The starting design, a 65-residue minibinder, lay with its first helix across the N-terminal region of an NlpC/P60 family protein from Bradyrhizobium. The structures and outcomes described here all came from computation, and none was measured in the lab.

Target sequence: MKSISSDMIPEHFWGIRYDQNHDPNTPTLPSISESPNCQNFAYSLLKHVGCEVSPFRSSNLWQDSNETHVVTDELRALDLLLFNRTKNPWGAHVALYLGDDRAIHLSKKQSEPVIWPLAQFRELAEYRIFIGAKRLRSIAVSP

Starting binder: MSPRERRLRNAIRRARLILFLLEQGIRGSPFFARAWRRAVRENPEFAAELSRLLEEFLRERRRRQ

At one end of that helix, binder Arg6 and Arg9 formed salt bridges with target Glu11, and Arg16 formed one with target Asp7. Further along, binder Leu17, Phe20 and Leu21 covered a hydrophobic patch made of target Ile4, Met8, Val49 and Leu78. The following loop reached the target's C-terminal tail, and the second helix rested against target Val49 and Gly50. Each variant was compared with the incumbent, the best design up to that point.

Arg9Gln + Phe20Gln + Gly25Leu was predicted to destabilize the complex greatly. No reliable binding pose emerged. The replacements removed a charge paired with target Glu11, made a ring lying on target Ile4 and Met8 into a polar side chain, and added bulk where the binder's loop hydrogen-bonded to target Ser142. Any of these could have contributed.

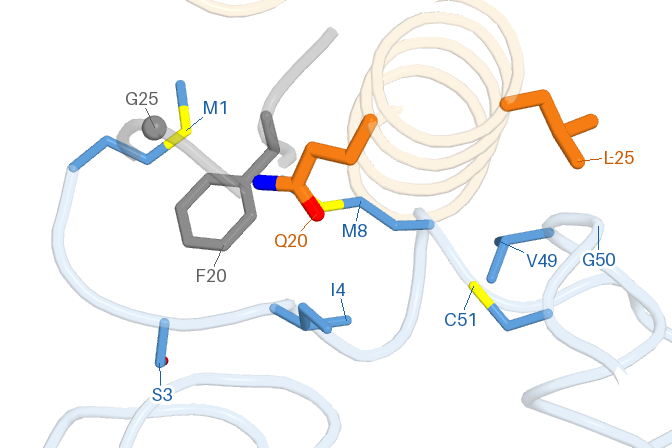
Phe20Gln and Gly25Leu laid onto the earlier pose near target Ile4, Met8 and Val49, with old side chains gray, new ones orange and target residues blue. Here and below, any dashes link polar atoms that lie close in one sampled model; only those that persist from model to model count as bonds in the text.

With Gly28Ser + Arg37Ala, expected affinity was essentially unchanged, and the starting design stayed on. Binder position 28 only grazed the target's tail as either residue, and position 37 made no lasting contact.

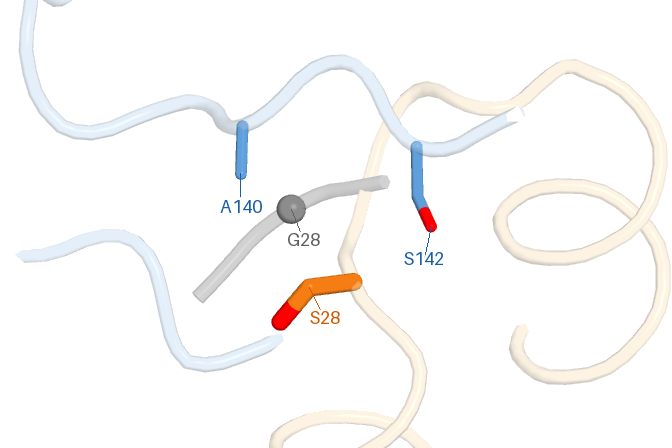
Gly28Ser near target Ala140 and Ser142, with the old binder laid onto the new pose.

Arg16Gln + Leu17Gly was computed to be highly unfavorable. The model could not place this binder with confidence. Glutamine lacks the charge to pair with target Asp7, while glycine leaves nothing to fill the space among target Ile4, Met8 and Val49 and tends to weaken a helix.

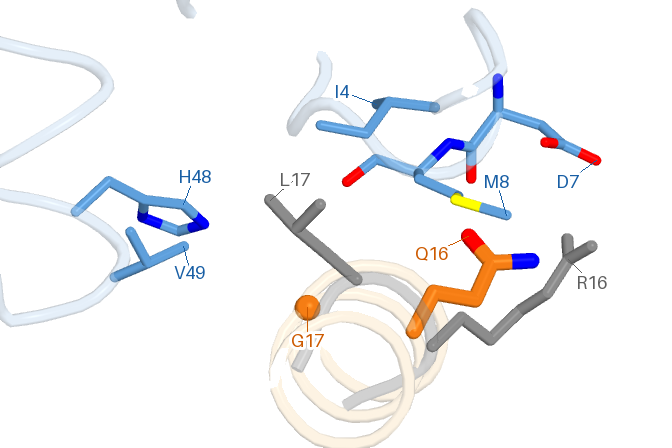
Leu17Gly and Arg16Gln laid onto the earlier pose beside target Ile4, Asp7, Met8 and Val49.

Arg27Ile + Phe31Leu + Arg38Gln was predicted to stabilize the complex greatly, and became the incumbent. Where binder Phe31 had packed only against target Gly50, leucine also reached Cys51 and Ile139. Binder Ile27 gave up arginine's hydrogen bonds to target Ala140 and Ser142 and merely brushed Leu78 and Val141, while Gln38 came into light contact with target Lys47 and Gly50. Binder Gly25 lost its bond to the tail too, but Ile18 gained packing on target Val49, and Ile26 on target Leu78. Better hydrophobic packing may have outweighed the lost bonds, though no single replacement could be credited.

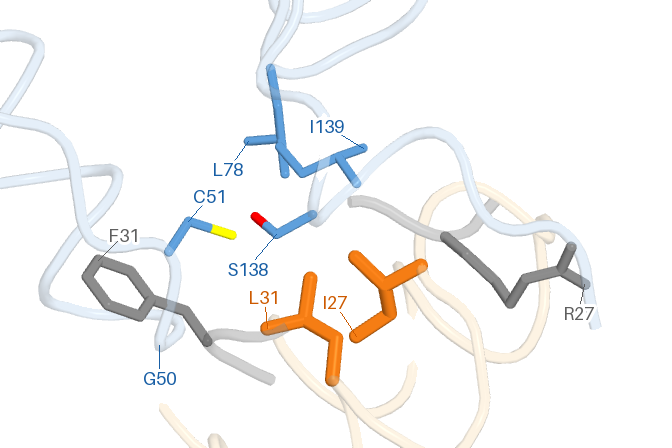
Phe31Leu and Arg27Ile near target Gly50, Cys51, Leu78 and Ile139, with the old binder laid onto the new pose.

Phe20Leu + Arg34Leu was expected to reduce affinity sharply. The smaller side chain at binder position 20 kept target Ile4 and Met8 but lost Lys2 and Ser3. Position 34 lost a faint contact with target Ser138, and binder Ile26 came away from target Ala77. The interface thinned in several places, leaving the cause uncertain.

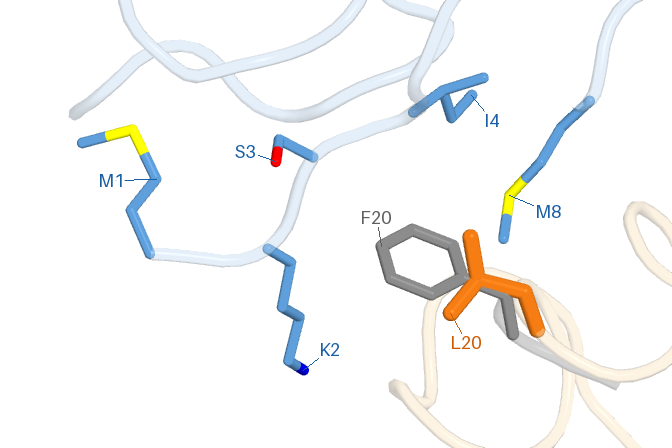
Phe20Leu beside target Lys2, Ser3, Ile4 and Met8.

Leu21Glu + Gln24Leu was predicted to destabilize the complex severely. Its position on the target became uncertain. Binder Gln24 had hardly touched target Met1 and Lys2, but Leu21 had sat against target Val49 and Leu78. Burying a carboxylate among such nonpolar groups is costly, which made the glutamate the likelier culprit.

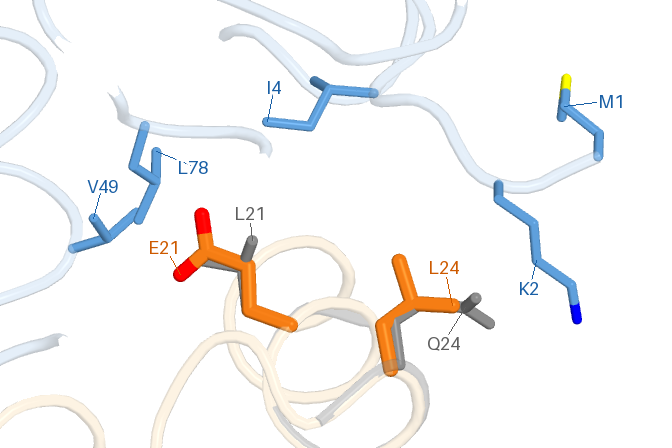
Gln24Leu and Leu21Glu laid onto the earlier pose near target Met1, Lys2, Val49 and Leu78.

Gln24Glu + Glu49Asp was computed to be favorable, and both replacements were carried forward. Binder Glu24 packed against target Lys2, which glutamine had only skimmed. An acid beside a lysine is a plausible match, although no salt bridge was seen. Binder position 49, in the third helix, stayed clear of the target, but an indirect effect could not be excluded.

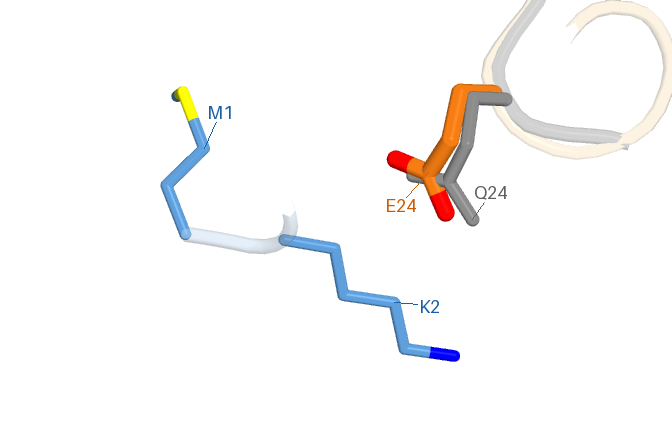
Gln24Glu next to target Met1 and Lys2.

Arg13Lys + Glu24Thr + Leu31Gln was expected to reduce affinity. Binder Arg13 had stretched along target Asp7, Met8, Ile9 and Pro10 and hydrogen-bonded to the Ile9 backbone. Lysine, lacking the broad guanidinium group, kept only Pro10. Binder Thr24 still touched target Lys2, and Gln31 traded packing on target Ile139 for Gly50 and a hydrogen bond to the Ser138 backbone. These gains, with a little new packing elsewhere, apparently fell short of the losses.

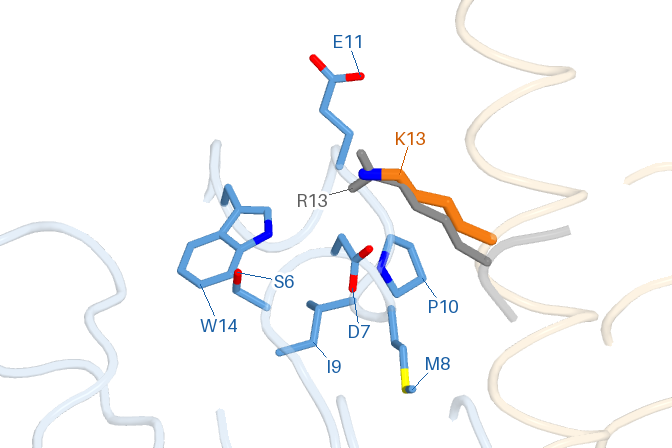
Arg13Lys along target Asp7, Met8, Ile9 and Pro10.

The computed effect of Leu21Ile + Gln38Leu was unfavorable. Isoleucine, which branches closer to the backbone, held target Val49 but missed Leu78. Leucine at binder position 38 could not make the hydrogen bond that Gln38 had by then formed with the backbone of target Lys47. Both side-chain shape and a polar contact may have mattered.

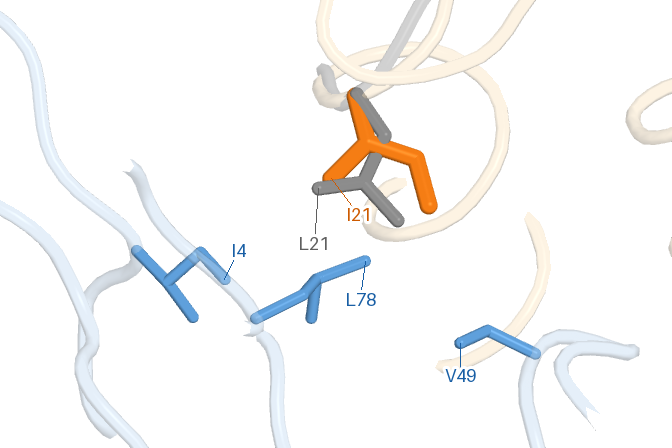
Leu21Ile among target Ile4, Val49 and Leu78.

Phe20Tyr + Glu24Thr was predicted to destabilize the complex. Tyrosine added a hydrogen bond to the backbone of target Ser3, but neither new residue held target Lys2. Binder Arg13 also lost its packing on target Met8 and Ile9, so the extra bond came with a looser fit elsewhere.

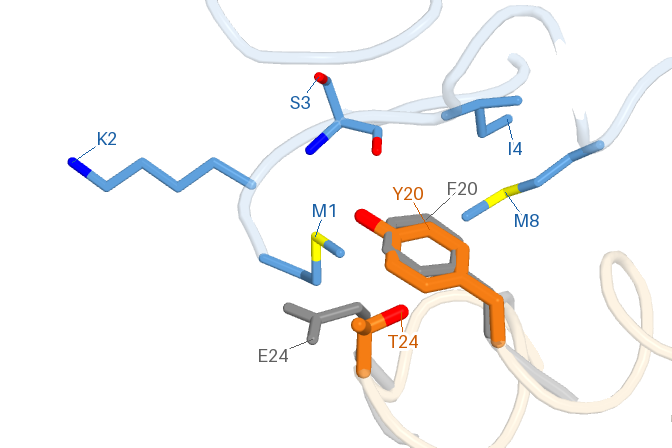
Phe20Tyr and Glu24Thr beside target Lys2, Ser3, Ile4 and Met8.

Arg14Lys + Phe20Leu + Ala35Val left predicted stability about level, and the incumbent was kept. Binder Lys14 preserved arginine's packing and backbone hydrogen bond at target His48. This time Leu20 retained target Lys2 along with Ile4 and Met8. Binder Val35 packed on target Val49 and Glu24 gained contacts with target Met1 and Lys2, perhaps offsetting the loss of target Cys51 and Ile139 by binder Leu31. Leucine at position 20 could therefore be tolerated in some combinations.

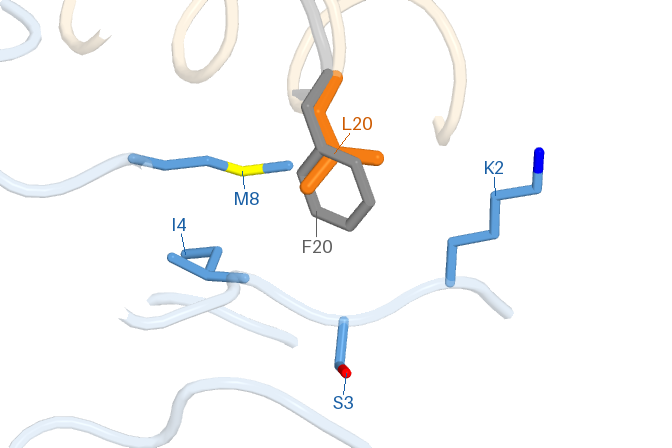
Phe20Leu against target Lys2, Ser3, Ile4 and Met8.

Gly28Ser + Glu42Asp was computed to be roughly neutral and was not adopted. Neither binder position had a persistent contact with the target before or after.

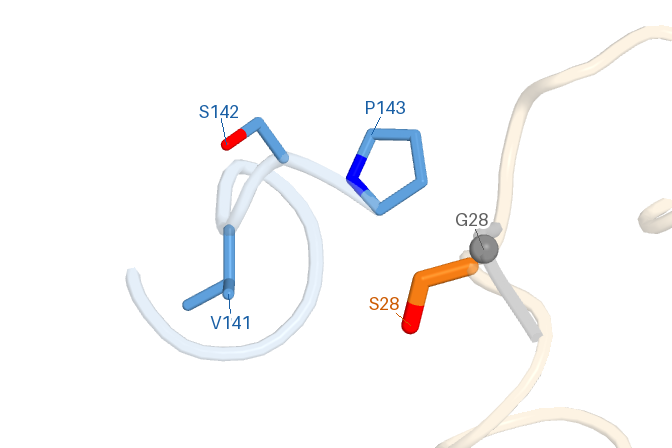
Gly28Ser with target Val141, Ser142 and Pro143.

A large drop in affinity was expected from Arg6Ser + Leu17Gln. The model settled on no trustworthy arrangement. Serine gave up a salt bridge to target Glu11, and glutamine brought a polar amide to target Ile4, Met8 and Val49. Both variants that replaced binder Leu17 had fared badly, consistent with a need for nonpolar bulk there, though each also removed a salt bridge.

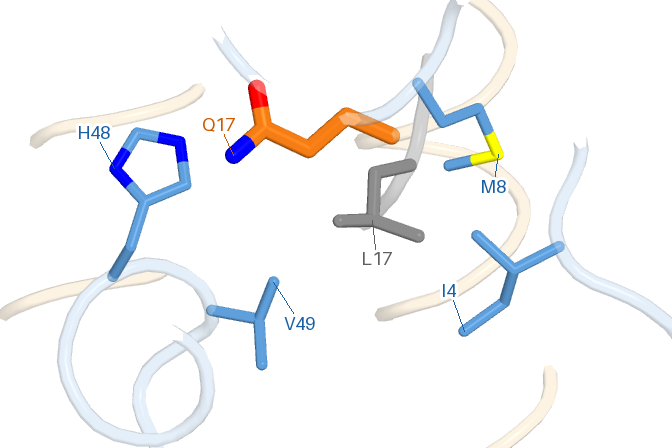
Leu17Gln laid onto the earlier pose among target Ile4, Met8 and Val49.

Arg13Trp + Arg14Asn was computed to be strongly unfavorable. It produced no dependable pose. A rigid indole probably could not follow target Asp7 through Pro10 as arginine had, and asparagine may have been too short to reach the backbone of target His48.

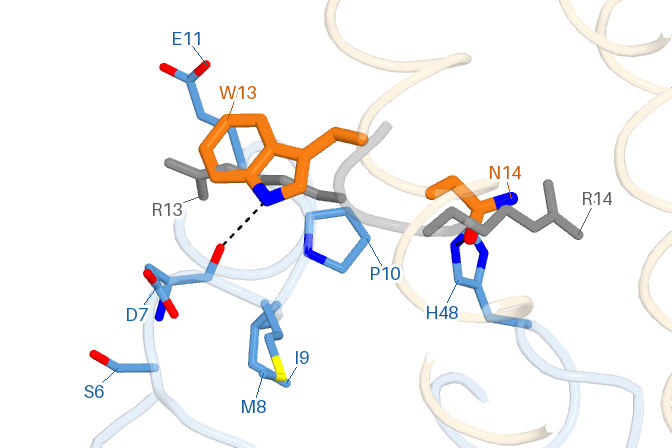
Arg13Trp and Arg14Asn laid onto the earlier pose near target Asp7 through Glu11 and His48.

Ile26Tyr + Arg34Lys was expected to reduce affinity. Tyrosine kept target Ala77, reached Met1 and Arg76, and hydrogen-bonded to the Lys2 backbone, but it let go of Leu78. Binder position 34 remained marginal, and Arg13 slipped off target Met8 and Ile9. The new contacts, mostly at the rim, seemed a poor exchange for that packing.

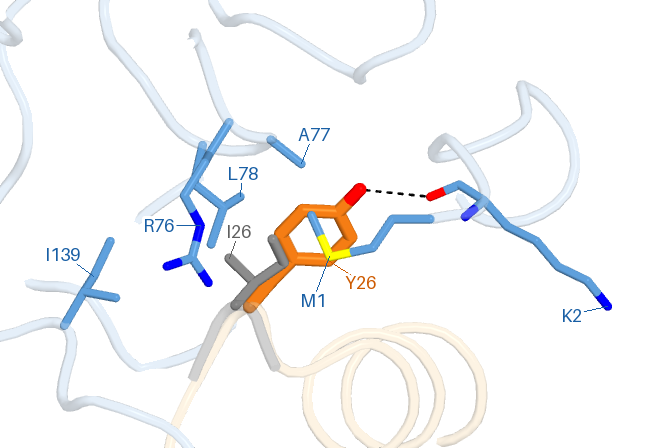
Ile26Tyr near target Met1, Lys2, Arg76, Ala77 and Leu78.

Arg14Lys + Gly25Ala was predicted to destabilize the complex greatly. The binder could not be placed with any certainty. Since Lys14 had earlier kept its hold on target His48, suspicion fell on the alanine. Binder Gly25 scarcely touched target Arg76, so contacts explained little, but the turn out of the first helix may need backbone angles that favor glycine.

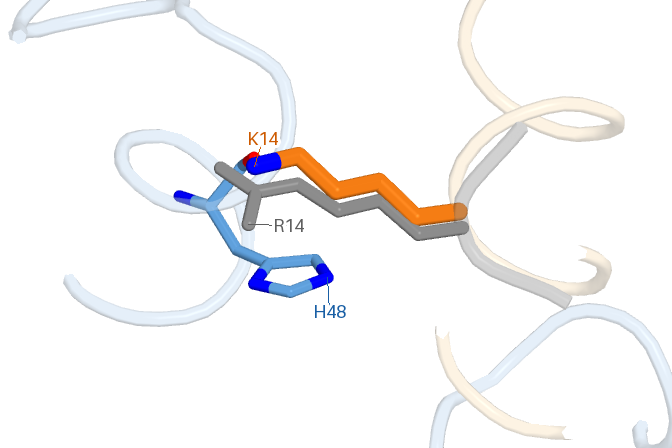
Arg14Lys laid onto the earlier pose beside target His48.

The best design overall carried Gln24Glu + Arg27Ile + Phe31Leu + Arg38Gln + Glu49Asp. It was predicted to form a far more stable complex than the starting design, with a confidently modelled interface.

Final binder: MSPRERRLRNAIRRARLILFLLEEGIIGSPLFARAWRQAVRENPEFAADLSRLLEEFLRERRRRQ

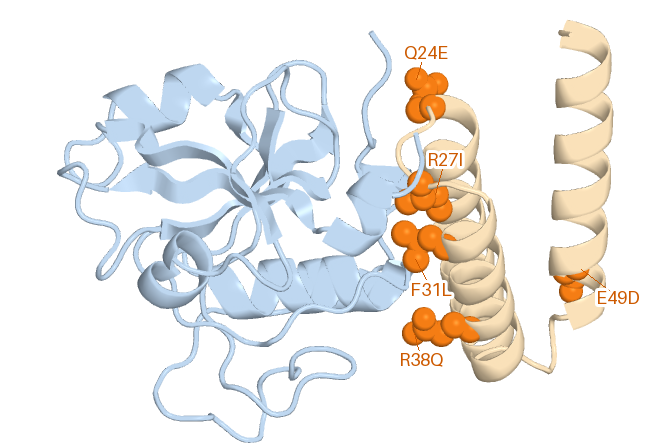
The whole final complex, with the target pale blue, the binder pale orange and side chains that differ from the start as orange spheres.

Taken together, the predictions favored a well-fitted hydrophobic center: binder Leu17, Ile18, Phe20, Leu21 and Ile26 over target Ile4, Met8, Val49, Ala77 and Leu78, with binder Leu31 against target Cys51 and Ile139. Around it they favored arginines at binder positions 6, 9 and 16 for target Glu11 and Asp7, and Arg13 along the target backbone at Ile9, beside binder Asn10. They also favored a long basic residue at position 14 for target His48, glutamate at 24 beside target Lys2, glutamine at 38 for the backbone of target Lys47, and glycine at 25. Binder positions 28, 37 and 42 tolerated the changes tried. Because replacements came in groups, these preferences remain inferences, but the predictions argued against polar groups or cavities in the center, against losing the salt bridges, and against trading central packing for hydrogen bonds at the edge.